Substitutions in a nanobody modelled against cytidylate kinase

The target is cytidylate kinase from Syntrophus: MKKETRSLDQLVSAQLARWHTRQAAQKKMEEEKPKPCMTISIDPGSGGVEIAKRLASLLGMDLLGSEIIQRIAESSEKSEEAVKSLDEKETSKLNSWLSSLFATQHLTPDEYLRHLTRVVGAIGKYGNAMLLGRGAQYILPRETTFRTRIIAPLDMRIEKAEKARNQSRKDAEDFVLKMEYDRRSFVEQYFHRDVTNPLDYDLVLNTENLSIDAAVATLETAFKAKFKGM

The starting nanobody, numbered sequentially rather than by an antibody scheme, is: QVQLVESGGGSVQAGGSLRLSCAASGYIDDFFAIAWFRQAPGKGDERVAVIESFFFEINYADSVKGRFTISQDNAKNTVYLQMNSLKPEDTALYYCASTFFLGATGEYDNWGQGTQVTVSS

Predicted complex (target, then binder):
């Protein structure tokens, strides 16, 4: 716990410094809005993590994995630190957006969910970020966010788990199905959505017959096409 | 603080095999990723294999694809690197590293001290 807390402090501080610098540069130019974000929902075993890493590097985006988002959102202190770099105007816009989100989506009051939506919303105000999981596609504004889901056939994903975890086929299958259930349950519990609904995404990419390079090139092109002129 | 301890290095003739182990003091399911790196004399670090636990993704450097296999055993809290068809070019200090987070810079939080692999012609 002590080591993990220090890691969160270090990561939060470094990320806040990056966002503060970016916001200062944007204000100096007076004409720039924050660069758009991307959300990626990754089916385990689909290759989506490597795709996300390469794409974020190629686009020069901050990559925020589901684990870091979760760890920040679980701490009231870190959640508030994540938003401190926003000025009064942007904080007011964030609070207004979140109020509207909870009202229109009928979200249940919950301390974790409030922290999660504030953290993700703040990341959206800082911009130029790629967020993996945690329902970020349901929090960020659709107009400035590219929403992606990366999938692959279940048998293929079970085989990868079997090899990676050195398990029997049966145990690997049980593990993959449990992971899928837990992910679906999280999204349903907090956002009242089916994470597999293709209408929640701008693009759903099946990696069964695509190389990582082809997947990255496809997503780069689609992202740039959506935000052409931005 | 998580400790990573490598073992299984040694000397082997070209074409031989070795299996390296990376034992963790914490639960390996708590890591976002565990990777094997190597540093050959006069060269920089190379990530040869990585296993991502939350999404069970595995990736290899092109130089080792088809010859090396990374795997994990949660019951033993250990990650393995099976190295087959070894070449003299594989001679290096091999070490494992782990991270709790997927970050923009791809840094690793914990590093082992390494185990030497020497492949003779």
């Amino acid at each position: 716990m002590k080591k993990e807390t220090r890691s969160l402090d270090q990561l939060v501080s470094a990320q806040l410094a990056r966002w503060h610098t970016r916001q200062a540069a944007q204000k100096k130019m007076e004409e720039e809005k924050p660069k758009p974000c991307m959300t990626i929902s990754i089916d385990p075993g689909s290759g989506g993590v490597e795709i996300a890493k390469r794409l974020a590097s190629l686009l020069g985006m901050d990559l925020l994995g589901s684990e870091i988002i979760q760890r920040i959102a679980e701490s009231s202190e870190k959640s508030e630190e994540a938003v401190k770099s926003l000025d009064e105007k942007e904080t007011s816009k964030l609070n207004s957006w979140l109020s509207s989100l909870f009202a229109t989506q009928h979200l249940t009051p919950d301390e974790y969910l409030r922290h999660l939506t504030r953290v993700v919303g703040a990341i959206g105000k800082y911009g130029n970020a790629m967020l993996l999981g945690r329902g970020a596609q349901y929090i960020l504004p659709r107009e400035t966010t590219f929403r992606t889901r990366i999938i692959a056939p279940l048998d293929m994903r079970i085989e990868k788990a079997e090899k990676a975890r050195n398990q029997s086929r049966k145990d690997a299958e049980d593990f993959v199905l449990k992971m899928e259930y837990d992910r679906r349950s999280f999204v349903e519990q907090y956002f009242h959505r089916d994470v597999t609904n293709p209408l929640d995404y701008d693009l759903v990419l099946n990696t069964e017959n695509l190389s990582i390079d082809a997947a990255v090139a496809t997503l780069e092109t689609a992202f740039k096409a959506k935000f052409k002129g931005m | 603080q998580v400790q990573l301890v490598e073992s299984g290095g040694g000397s082997v003739q070209a074409g031989g095999s070795l299996r390296l182990s990376c034992a963790a003091s914490g639960y390996i399911d708590d890591f976002f990723a565990i990777a094997w790196f190597r540093q050959a004399p006069g060269k920089g670090d190379e990530r040869v294999a990585v296993i991502e636990s939350f999404f069970f993704e595995i990736n290899y450097a092109d130089s080792v694809k088809g010859r090396f296999t990374i795997s994990q055993d949660n019951a033993k809290n250990t990650v393995y690197l099976q190295m087959n068809s070894l070449k003299p070019e594989d001679t290096a200090l091999y070490y494992c590293a782990s991270t709790f987070f997927l970050g923009a810079t791809g840094e690793y939080d914990n590093w082992g001290q390494g185990t030497q692999v020497t492949v003779s012609s």

All structures and binding outcomes described here are computed, not measured.

The first variant, Phe32Lys + Leu102Ile, gives a predicted gain over the starting design. In CDR1, position 32 moves from target Val49 to Glu67, where a positive charge plausibly fits. In CDR3, Ile102 keeps the backbone hydrogen bond to target Gly65 but trades target Lys53, Leu63 and Leu132 for Val49. Neither substitution can be credited alone, and both enter the reference, the best design so far, on which each new variant is built.

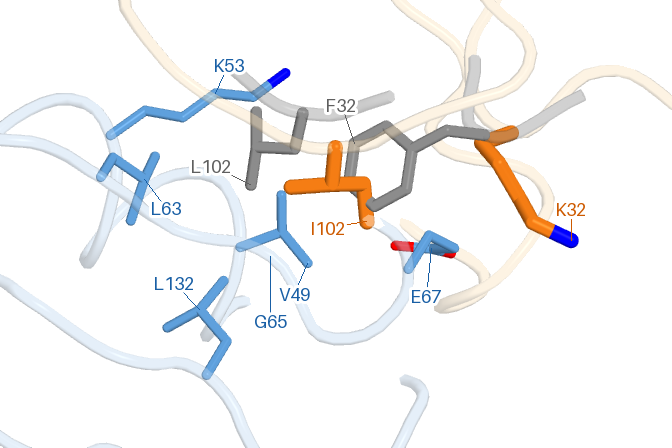
Phe32Lys + Leu102Ile near target Val49, Gly65 and Glu67, with old side chains gray, new ones orange and target residues blue. Here and below, any dashes link polar atoms that lie close in one sampled model; some don't hold up in repeat predictions, and the text doesn't count them.

Ile58Tyr, in CDR2, underperforms the reference in silico. Isoleucine rests against target Lys163 and Ala164, whereas tyrosine meets Lys160 and Ala164. The ring may fit this helix less well, although the contacts show no clear cause.

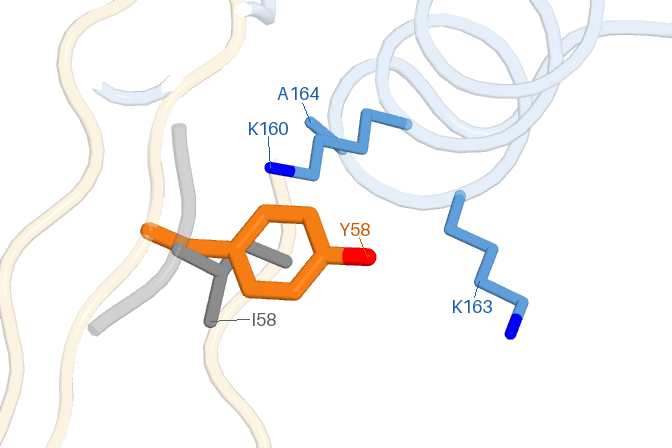
Ile58Tyr beside target Lys160, Lys163 and Ala164.

Glu57Ala, also in CDR2, produces a large predicted loss. The glutamate hydrogen-bonds to the target backbone from Gly47 to Glu50, where a glycine-rich loop enters a helix. Such sites expose amide groups that suit an anion, which alanine cannot supply. The variant cannot be placed reliably on the target, suggesting that an anchor has been removed.

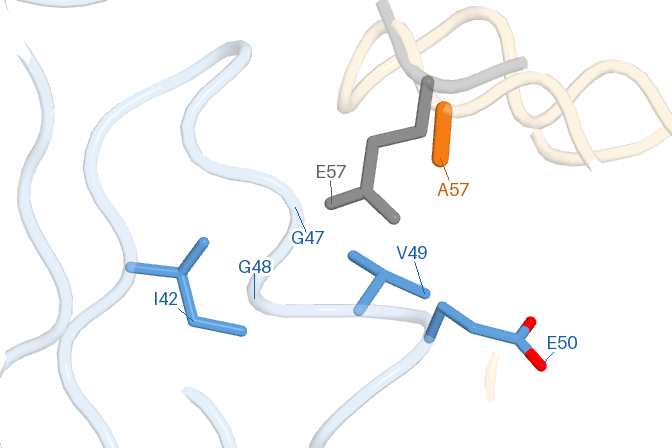
Glu57Ala with target Gly47, Gly48, Val49 and Glu50.

With Phe55Tyr + Glu57Thr, predicted affinity decreases. Thr57 lacks the glutamate's hydrogen bonds and only grazes target Ala164. Position 55 keeps target Val49 but loses Ile42, Pro44 and its backbone bond to Gly45. The missing carboxylate is the likelier cause, given the alanine result.

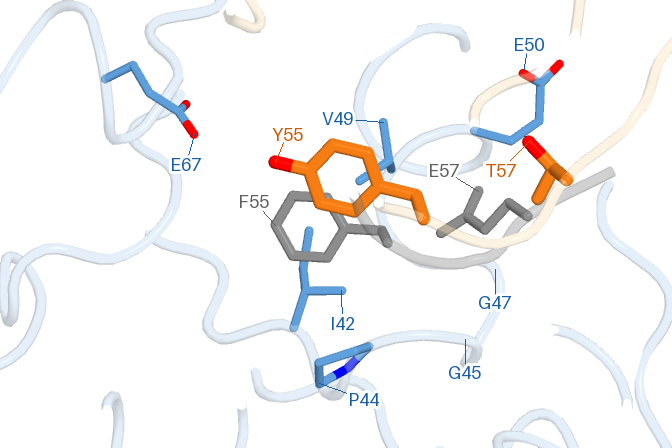
Phe55Tyr + Glu57Thr with target Ile42, Pro44, Gly45 and Val49.

Glu57Leu + Asn59Phe + Ile102Leu is predicted to be strongly deleterious. Hydrophobic groups replace both the carboxylate and the asparagine that lies against target Glu50. No dependable binding geometry emerges, and removal of Glu57 could suffice to explain this.

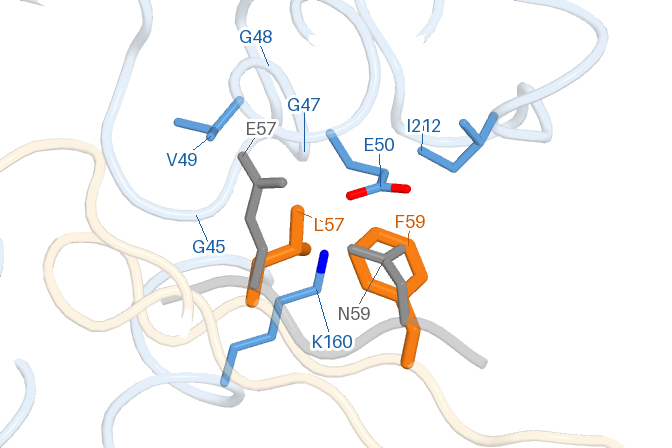
Glu57Leu + Asn59Phe near target Gly47, Val49 and Glu50.

Glu57Tyr is far inferior by the score. Its placement is uncertain, but a neutral hydroxyl on a bulky ring apparently cannot stand in for a carboxylate at the target's glycine-rich loop.

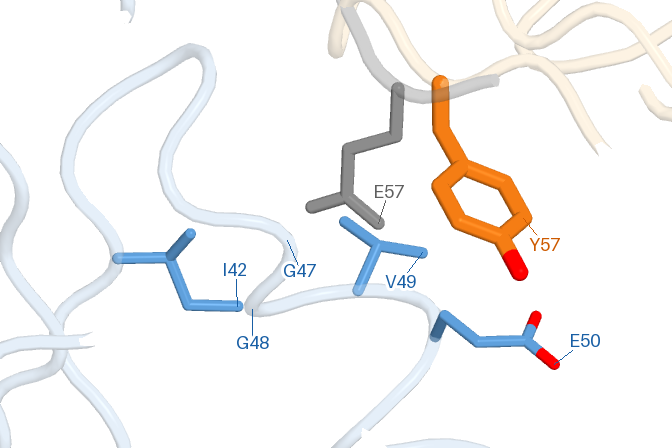
Glu57Tyr with target Ile42 and Gly47 through Glu50.

Ile51Arg + Ile58Val + Gly106Glu brings a predicted loss. In the reference, both isoleucines touch target Ala164, while Gly106 has no stable partner. Arginine may be unwelcome near target Lys163 and Arg165, but the modelled complex is too uncertain to single out a cause.

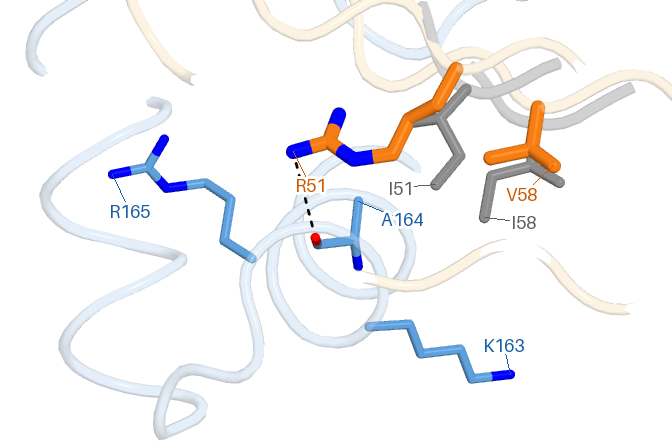
Ile51Arg + Ile58Val beside target Lys163, Ala164 and Arg165.

For Phe56Met + Glu57Met + Gly103Ser, predicted affinity decreases sharply. Phe56 ordinarily occupies a largely hydrophobic target patch that includes Pro44, Ala161, Phe175, Val176 and Met179, whereas Gly103 makes only marginal contact. The variant has no reliable placement, and because Glu57 is also gone, the cost of losing the ring is unknown.

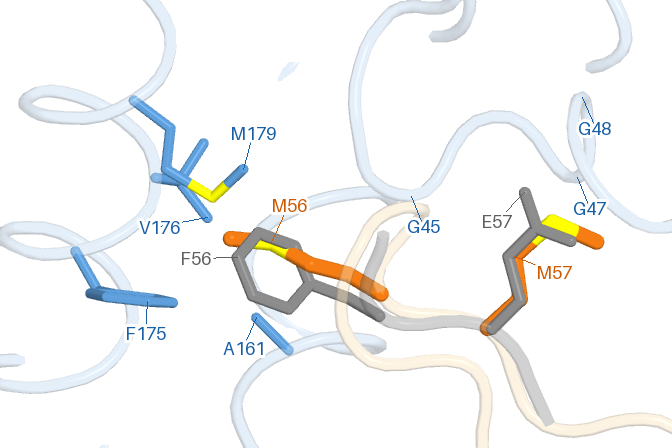
Phe56Met + Glu57Met, laid onto the reference pose, near target Gly47, Ala161, Phe175 and Met179.

Phe55Tyr + Gly106Asp + Glu107Asp outperforms the reference in silico. With Glu57 present, Tyr55 preserves the phenylalanine's contacts with target Ile42, Pro44, Gly45 and Val49, which argues against tyrosine having caused the earlier loss. In CDR3, Asp106 has no steady partner, while position 107 exchanges contact with target Leu11 for a salt bridge to Arg6, a more natural match for an acid. The bridge may contribute, and all three substitutions are carried forward.

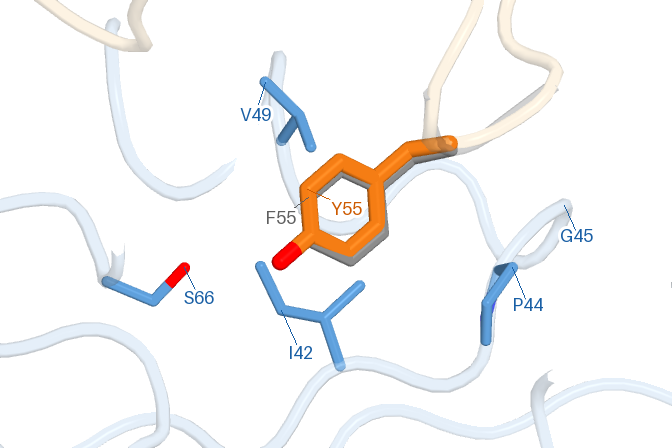
Phe55Tyr among target Ile42, Pro44, Gly45 and Val49.

Glu52Asp + Tyr55Arg incurs a large predicted loss. The shorter acid at CDR2 position 52 gives up target Val49 and a salt bridge to Lys53. Arg55 leaves the ring's site and pairs with target Glu50, which loses its bridge to binder Arg47. The new charge pair seemingly cannot repay the lost packing.

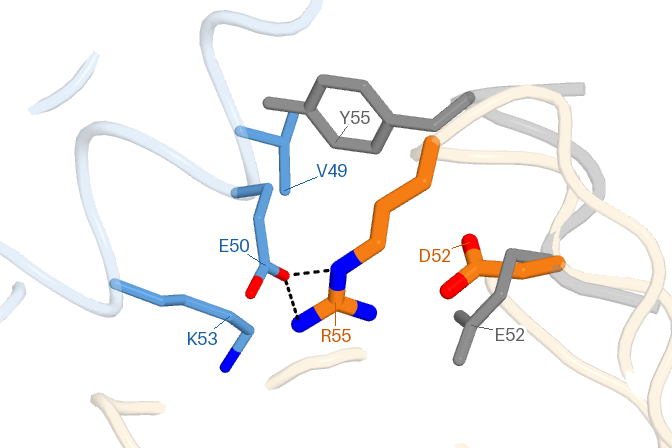
Glu52Asp + Tyr55Arg near target Val49, Glu50 and Lys53, with the old binder laid onto the new pose.

Tyr55Ile + Asn59Asp underperforms by a wide margin in silico. Ile55 retains only target Val49, suggesting that hydrophobicity without the ring's reach is insufficient. Asp59 and binder Arg47 both lose contact with target Glu50, so repulsion between the acids may also contribute.

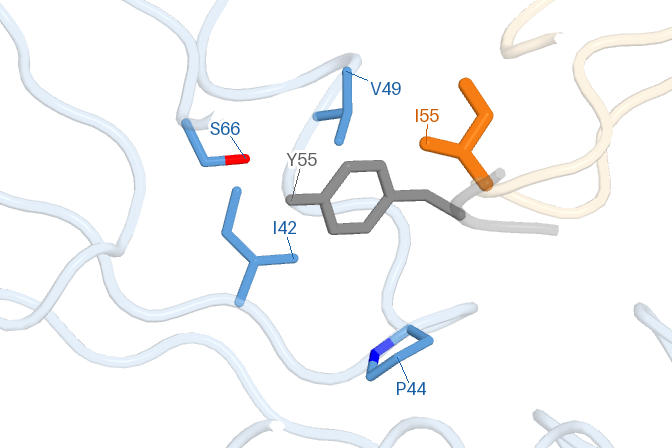
Tyr55Ile with target Ile42, Pro44 and Val49.

Phe54Ile + Glu57Met is predicted to be highly deleterious. It removes a CDR2 ring that touches target Met179, together with the loop-binding carboxylate. The complex cannot be modelled with confidence, as in most variants lacking Glu57.

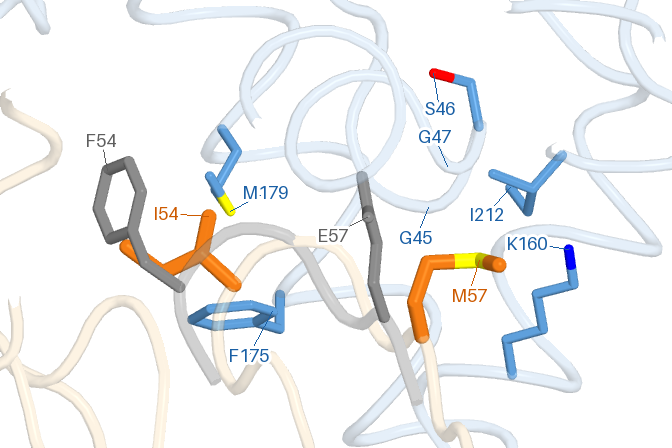
Phe54Ile + Glu57Met near target Gly45, Gly47 and Met179.

With Phe54Glu, predicted affinity increases. Position 54 exchanges its contact with target Met179 for a hydrogen bond to target Ser66 and a backbone-mediated one to Arg183. Binder Phe56 gains a backbone bond to target Gly45 while losing Pro44 and Val176. Position 54 thus appears to have polar partners within reach, and Glu54 joins the reference.

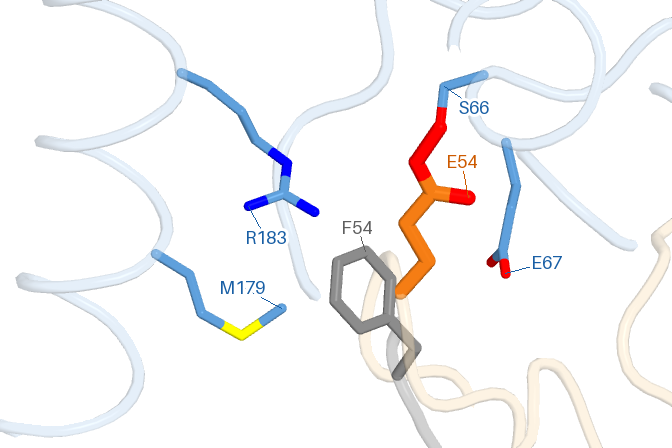
Phe54Glu with target Ser66, Glu67, Met179 and Arg183.

Asp107Trp is inferior by the score. Aspartate in the current reference forms a salt bridge with target Lys3 and a backbone hydrogen bond with Arg6, whereas tryptophan lies against Arg6 and Leu11. The bridge from binder Asp29 to target Arg165 also disappears. The target's basic N-terminal segment seems to favor charge over bulk.

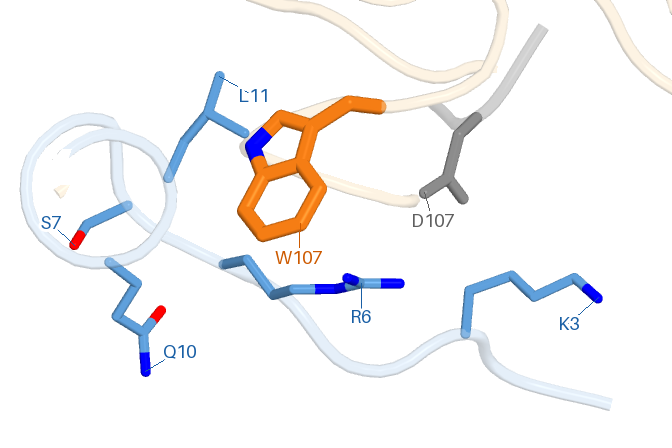
Asp107Trp near target Lys3, Arg6 and Leu11.

Asn59His + Asp109Leu leads to a predicted loss. His59 maintains contact with target Glu50. In CDR3, Leu109 replaces a salt bridge to target Arg6 with a backbone bond and packing along Arg6, Ser7, Leu8 and Leu11. Broader contact may not compensate for the lost charge, although histidine could share responsibility.

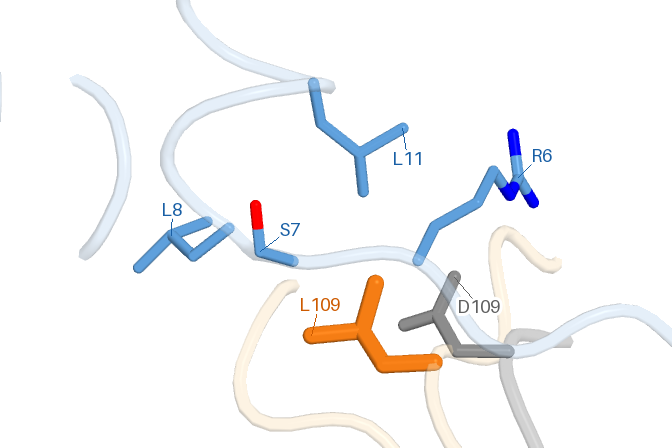
Asp109Leu beside target Arg6, Ser7, Leu8 and Leu11.

Ile102Leu + Asp107Glu is predicted to be neutral, and the reference is unchanged. Leu102 keeps target Val49 but not Lys53, Leu63 or Leu132, which isoleucine now reaches. The salt bridge from position 107 shifts from target Lys3 to Arg6. Both conservative substitutions may be tolerated, or their effects may cancel.

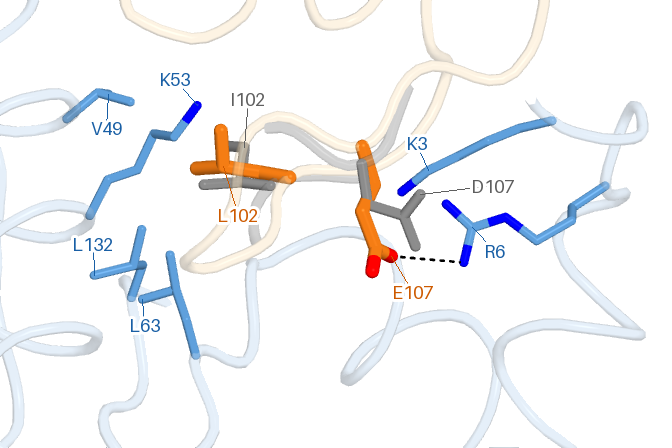
Ile102Leu + Asp107Glu with target Lys3, Arg6, Val49 and Lys53.

Glu52Tyr + Ile58Thr is predicted to be beneficial. Glu52 touches only target Val49, whereas tyrosine spans Val49, Glu50 and Lys53 and hydrogen-bonds to Glu50. Thr58 makes only faint contact with target Ala164, and binder Glu54 loses its bonds to target Ser66 and Arg183. Replacing an acid near target Glu50 with an aromatic donor plausibly drives the gain, though it is not tested alone. Both substitutions are retained.

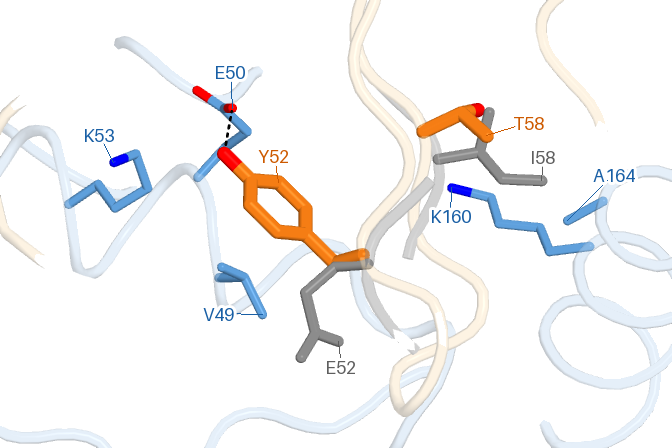
Glu52Tyr + Ile58Thr near target Val49, Glu50, Lys53 and Ala164.

The best design is therefore Phe32Lys + Glu52Tyr + Phe54Glu + Phe55Tyr + Ile58Thr + Leu102Ile + Gly106Asp + Glu107Asp. It is far superior to the start by the score, and its interface is modelled with confidence. Its sequence is: QVQLVESGGGSVQAGGSLRLSCAASGYIDDFKAIAWFRQAPGKGDERVAVIYSEYFETNYADSVKGRFTISQDNAKNTVYLQMNSLKPEDTALYYCASTFFIGATDDYDNWGQGTQVTVSS

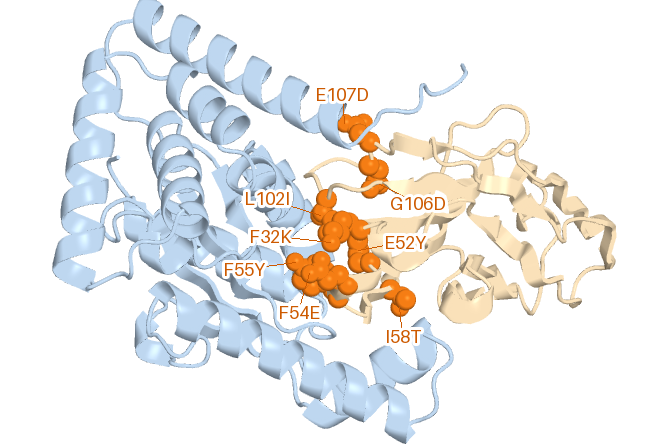
The whole final complex, with the target pale blue, the binder pale orange and side chains that differ from the start as orange spheres.

Against this target, the predictions favor an interface centered on CDR2. The clearest requirement is binder Glu57, whose carboxylate meets the target's glycine-rich loop, since every variant replacing it shows a predicted loss. Around it, the favored design has aromatic residues at binder position 55, against target Ile42, Pro44 and Val49, at 56, in the patch around target Phe175, and at 52, where tyrosine reaches target Glu50. The evidence for these rings comes from contacts and combined substitutions, whereas the preference for glutamate over phenylalanine at 54 is isolated.

In CDR3, the predictions favor hydrophobic residues at 101 and 102, facing target Leu8, Leu11 and Val49, and acids at 107 and 109, near the basic N-terminus. In the final model, binder Asp109 pairs with target Arg6 and binder Asp106 with target Lys53, although Asp107 no longer has a steady partner. Besides replacing Glu57, the changes to avoid are tyrosine at 58, tryptophan at 107 and, less certainly, a nonaromatic residue at 55, an acid at 59 or leucine at 109.